Student: The target is a bacterial glyoxalase: MKIDHIAMYVNDLDAAKGFFTTYFGAQPGELYHNRKTGFRSYFLRFSDGARLELMQKPGTADAGKPPARTGYIHLALSVGSAEAVDALTARLRGDGYKVLSGPRTTGDGYYESCVLGIEGNQVEITV

The starting antibody Fv, with heavy (HC) and light (LC) chains each numbered sequentially, is: VH: QITLKESGPTLVKPTQTLTLTCTFSGFSLSESRIIASWIRQPPGKALEWLASIFSEDTKRYNPSLKSRLTVTKDTSKNQVVLTMTNMDPVDTATYYCARIKARQGTYWGQGTLVTVSS VL: DIQMTQSPSSLSTSVGDRVTITCRASQDDNPAPAWYQQKPGKAPKLLIYDTSNLRSGVASRFSGSGSGTDFTFTISSLQPEDVATYFCQQDYYGLWTFGQGTKLEIK

Tutor: All structures and binding effects here are computed, not measured.

Student: Would you expect HC Arg60Gly to loosen this binder's hold on the target?

Tutor: Yes, the predicted hold loosens greatly. In CDR-H2, HC Arg60 forms a salt bridge with target Asp86. Glycine has no side chain to answer that negative charge, and the variant cannot be placed reliably on the target. The charge pair may be an anchor, although glycine could also make the loop floppier. The start remains the parent sequence.

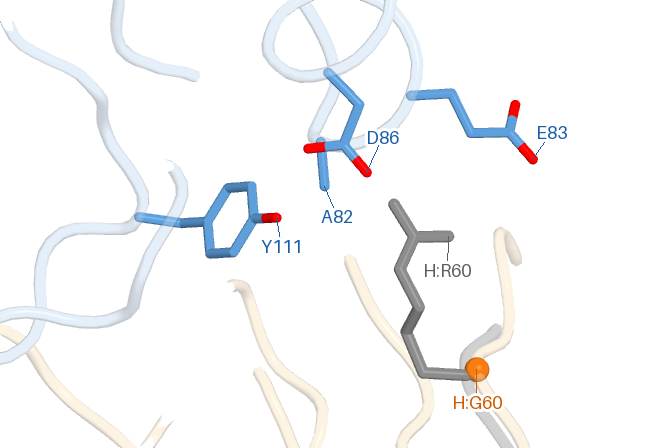
HC Arg60Gly is overlaid on the parent pose near target Ala82, Glu83 and Asp86, with the old side chain gray, the new residue orange and the target blue. These views use one predicted model apiece and draw its polar contacts as dashes; some don't hold up in repeat predictions, and the text doesn't count them.

Student: Can HC Thr58Asp + HC Arg60Ser out-bind the parent sequence?

Tutor: No, it is predicted to fall far short. HC Thr58 normally rests against target Ala82 and Glu83, so aspartate would put one acid beside another, while serine cannot replace the salt bridge to target Asp86. Either could hurt, and no trustworthy pose emerges to show how.

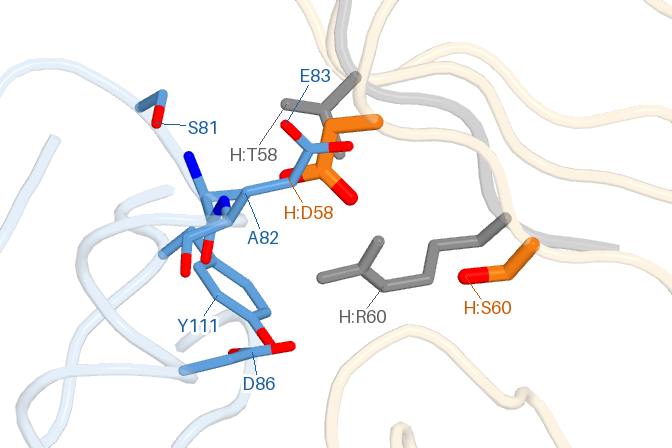
HC Thr58Asp + HC Arg60Ser is overlaid on the parent pose beside target Ala82, Glu83 and Asp86.

Student: Were the binder to carry LC Asp50Ser, how would it fare?

Tutor: Likely worse than the parent sequence. This CDR-L2 aspartate pairs with target Arg104 and hydrogen-bonds to the backbone of target Gly107. Serine only grazes both, probably because it is shorter and uncharged.

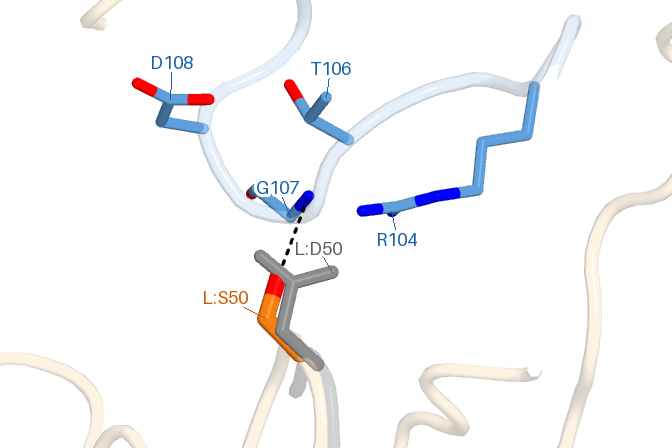
LC Asp50Ser is shown with target Arg104 and Gly107.

Student: In what direction, if any, would HC Glu56Asp move binding?

Tutor: Predicted binding stays about where it is. Either acid in this CDR-H2 position lies against target Ser81 and hydrogen-bonds to the backbone of target Ala82, so the shorter reach seems sufficient. LC Asn30 also gains packing against target Leu100, but the substitution is not kept.

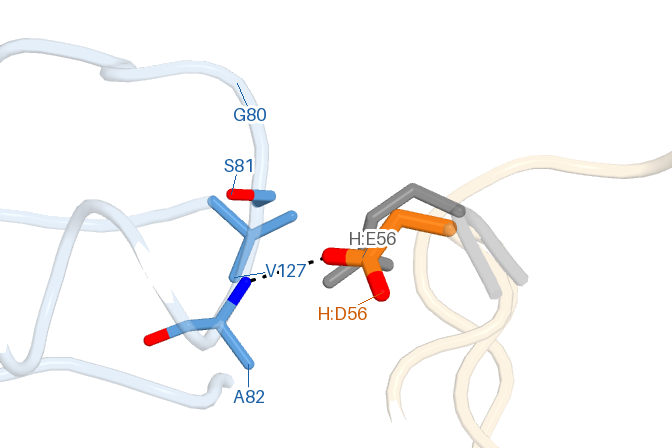
HC Glu56Asp is shown with target Ser81 and Ala82.

Student: Is HC Arg33Leu + HC Thr58Met worse at binding than the parent sequence?

Tutor: Yes, far worse in the prediction. From CDR-H1, HC Arg33 lies against target Tyr110 and hydrogen-bonds to target Ser78, Thr126 and the Val127 backbone. Leucine's side chain cannot make those bonds, and methionine may crowd target Ala82 and Glu83. The variant has no dependable pose, and neither substitution can be blamed alone.

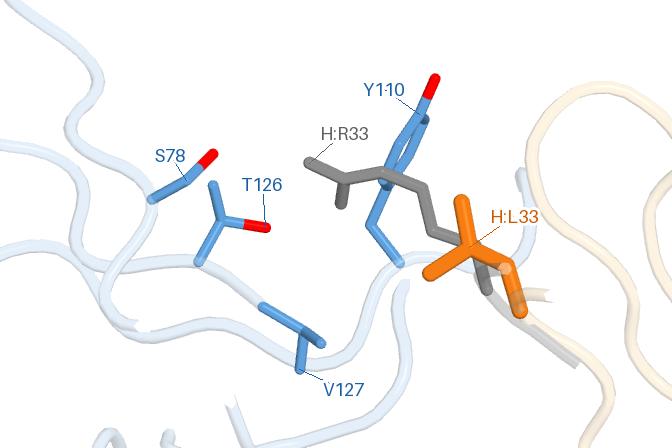
HC Arg33Leu is shown with target Ser78, Tyr110, Thr126 and Val127.

Student: Would you expect LC Ala32Ile to loosen the hold?

Tutor: No, the modelled hold is essentially unchanged. Alanine in CDR-L1 hardly reaches target Arg104, whereas the larger isoleucine packs against it. Meanwhile HC Arg33 loses its bond to the target Val127 backbone, perhaps offsetting the gain. The start is still the parent sequence.

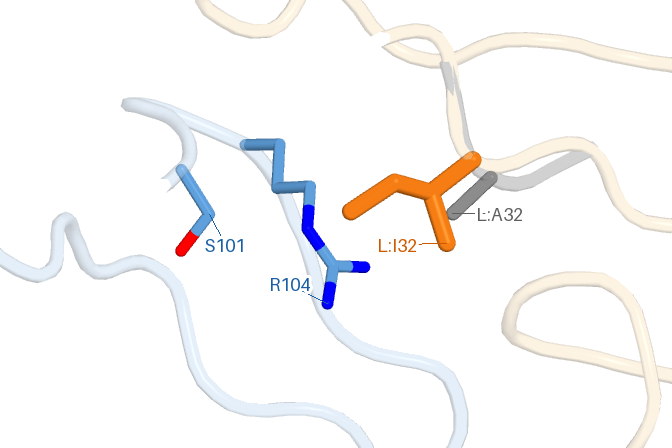
LC Ala32Ile is shown with target Ser101 and Arg104.

Student: Can LC Tyr49Pro out-bind the parent sequence?

Tutor: Yes, it is predicted to, and it becomes the new parent sequence. Both residues at this framework position sit against target Gly107. HC Arg103 gains packing against target Asp108, while LC Asp50 trades its salt bridge and hydrogen bond for packing against target Gly107. Removing the bulky ring may let this target loop settle better, though the contacts alone do not explain the gain.

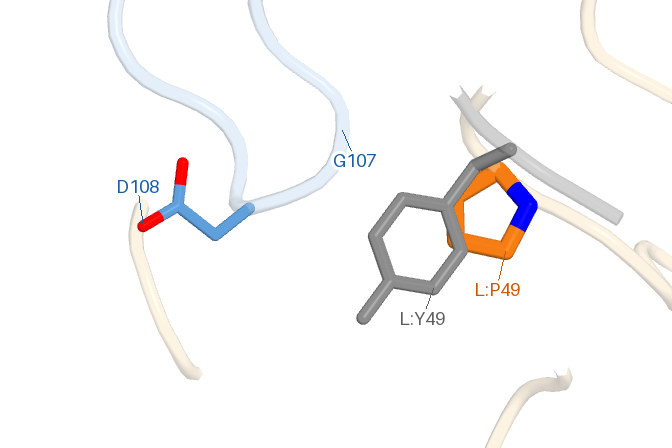
LC Tyr49Pro is shown with target Gly107 and Asp108.

Student: Were the binder to carry HC Glu56Tyr + HC Arg103His, how would it fare?

Tutor: Likely worse than the parent sequence. The tyrosine touches target Gly80 and Val127, giving up glutamate's contacts with target Ser81 and Ala82. In CDR-H3, histidine keeps the backbone bond to target Asp108 and adds a hydrogen bond to target Tyr110, but being shorter and mostly neutral, it lacks arginine's salt bridge to that aspartate. HC Arg33 also loses its bond to target Ser78. Any of these losses could contribute.

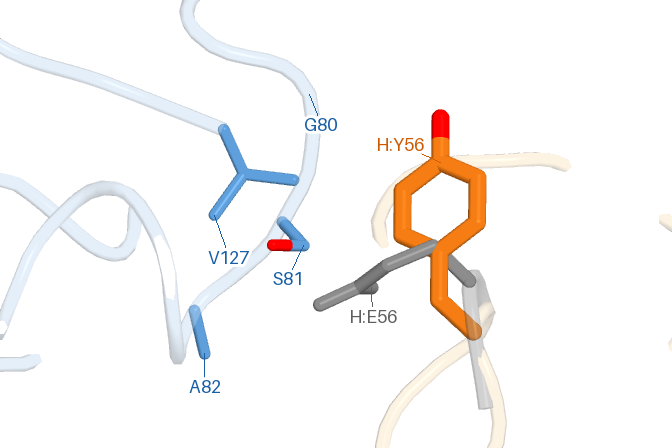
HC Glu56Tyr is shown with target Gly80, Ser81, Ala82 and Val127.

Student: In what direction, if any, would LC Pro49Thr move binding?

Tutor: Computed binding stays put, so the parent sequence keeps proline. Threonine also rests against target Gly107, LC Asp50 recovers its salt bridge and hydrogen bond, and HC Ile100 gains contact with target Thr105. That two smaller residues do comparably suggests the earlier gain owes more to removing tyrosine than to proline's rigidity.

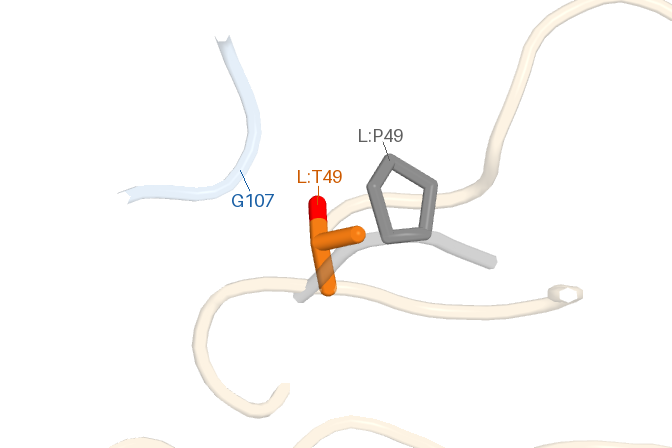
LC Pro49Thr is shown with target Gly107.

Student: Is HC Arg60Lys worse at binding than the parent sequence?

Tutor: No, it is predicted to be better, and it is carried forward. Lysine preserves the salt bridge to target Asp86. HC Thr58 gains a hydrogen bond to the target Glu83 backbone, LC Tyr92 gains one to target Arg93, and HC Ile100 meets target Thr105. Lysine's more compact tip may supply the charge while letting other residues fit more closely.

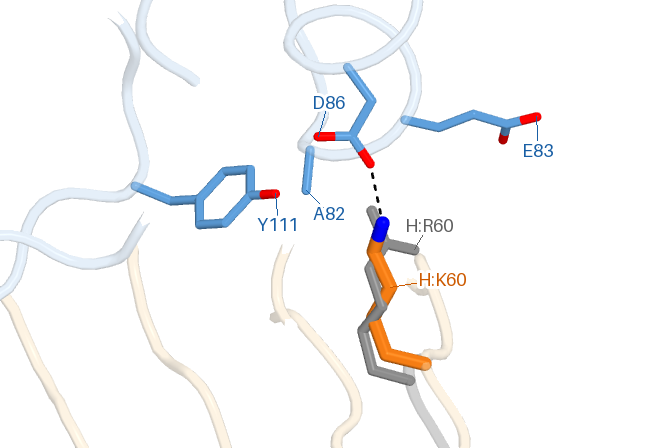
HC Arg60Lys is shown with target Glu83, Asp86 and Tyr111.

Student: Would you expect LC Pro31His + LC Tyr93Lys to loosen the hold?

Tutor: Yes, the predicted hold loosens. Histidine in CDR-L1 packs against target Arg104, which proline only brushes. In CDR-L3, lysine keeps the backbone hydrogen bonds but loses the ring's packing against target Asp86 and Pro103. The newly gained contacts of HC Ile100 and LC Tyr92 also disappear. Losing the broad aromatic surface is a plausible cause, but the histidine may share responsibility.

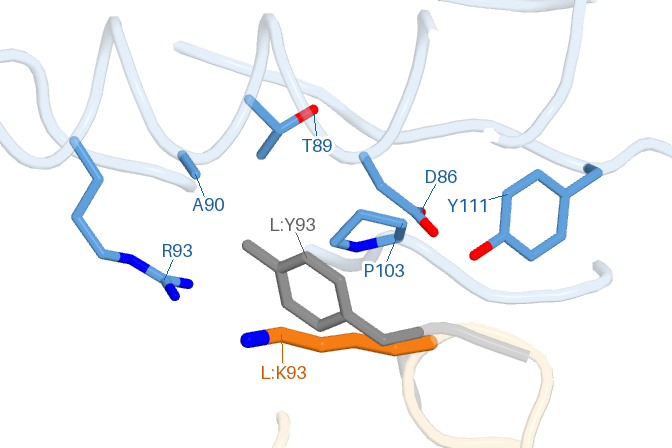
LC Tyr93Lys is shown with target Asp86, Arg93 and Pro103.

Student: Can LC Asp29Ile + LC Pro49Thr out-bind the parent sequence?

Tutor: Yes, by prediction it can, and both substitutions are kept. LC Asp29 in CDR-L1 skims target Gly102, and isoleucine makes no lasting target contact. Threonine stays against target Gly107. LC Asp50 regains its salt bridge to target Arg104 and LC Tyr92 meets target Gly102, while a few other contacts lapse. Threonine alone is neutral in an earlier background, so isoleucine may help indirectly, but this trial does not isolate it.

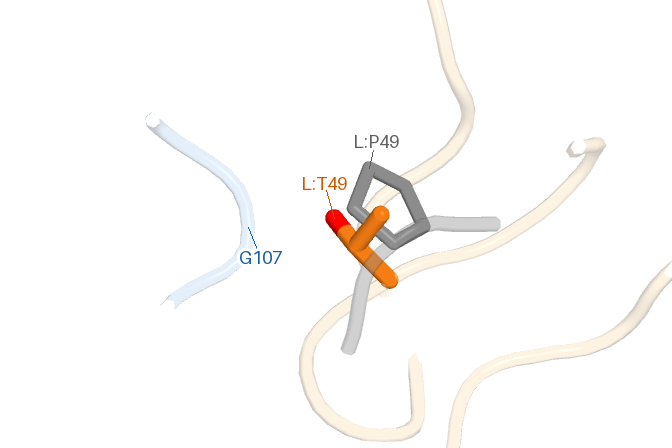
LC Pro49Thr is shown beside target Gly107.

Student: Were the binder to carry HC Ile100Asn, how would it fare?

Tutor: Likely on par with the parent sequence, which stays as it is. The polar asparagine loses isoleucine's packing against target Thr105, but its CDR-H3 neighbor HC Ala102 gains a backbone hydrogen bond with target Gly109, which may compensate.

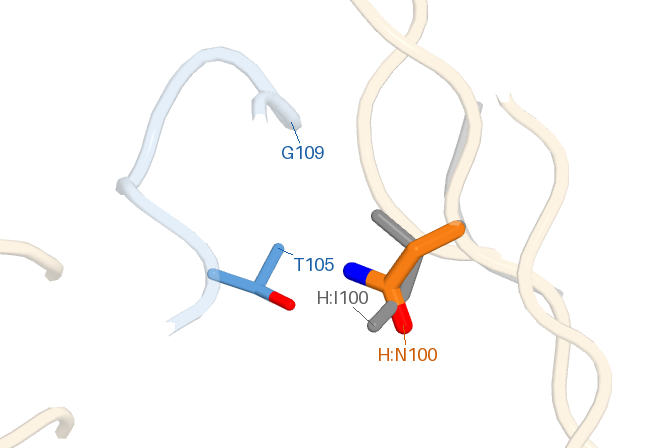
HC Ile100Asn is shown with target Thr105 and Gly109.

Student: In what direction, if any, would HC Lys60Tyr + LC Tyr93Met move binding?

Tutor: Sharply downward, in the prediction. The binder shifts: HC Tyr60 meets target Pro67, and LC Met93 meets target Leu100 instead of Asp86 and Pro103. Both original residues touch target Asp86, so removing the charge and the ring together may unseat that patch.

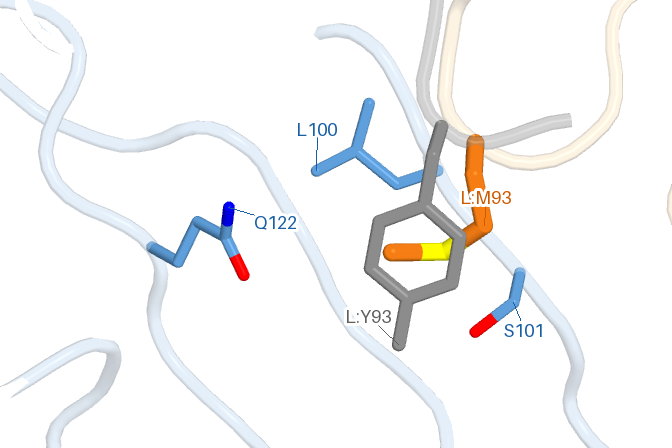
LC Tyr93Met is shown near target Leu100, Ser101 and Gln122, with the old binder overlaid on the new pose.

Student: Which design ranks best overall?

Tutor: The one carrying HC Arg60Lys + LC Asp29Ile + LC Tyr49Thr, predicted to bind far better than the start: VH: QITLKESGPTLVKPTQTLTLTCTFSGFSLSESRIIASWIRQPPGKALEWLASIFSEDTKKYNPSLKSRLTVTKDTSKNQVVLTMTNMDPVDTATYYCARIKARQGTYWGQGTLVTVSS VL: DIQMTQSPSSLSTSVGDRVTITCRASQDINPAPAWYQQKPGKAPKLLITDTSNLRSGVASRFSGSGSGTDFTFTISSLQPEDVATYFCQQDYYGLWTFGQGTKLEIK

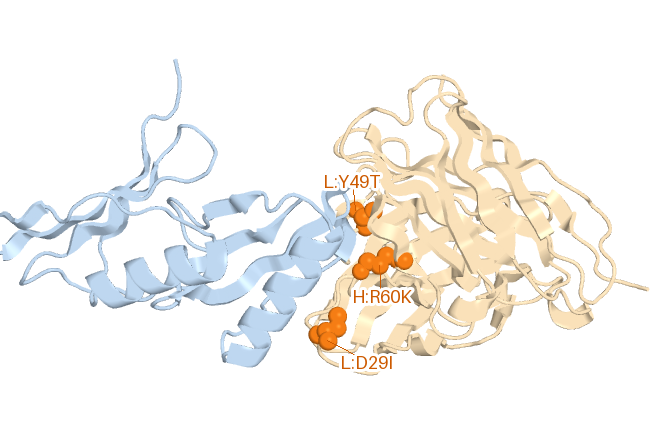
The final complex shows the target in pale blue and the binder in pale orange, with side chains that differ from the start as orange spheres.

Student: What does this target want from a binder?

Tutor: The predictions favor a positive charge at HC 60 facing target Asp86, with lysine ahead of arginine. They prefer aspartate to serine at LC 50 near target Arg104, and proline or threonine to tyrosine at LC 49 against target Gly107. Either acid serves at HC 56, and LC 32 and HC 100 tolerate the substitutions tried.

With less certainty, because the evidence comes from paired substitutions, they favor arginine at HC 33 for hydrogen bonding, threonine at HC 58 beside target Glu83, arginine at HC 103 opposite target Asp108, tyrosine at LC 93 over target Pro103, and isoleucine at LC 29. Above all, they argue against removing the charge at HC 60, since every variant without it is predicted to bind far worse.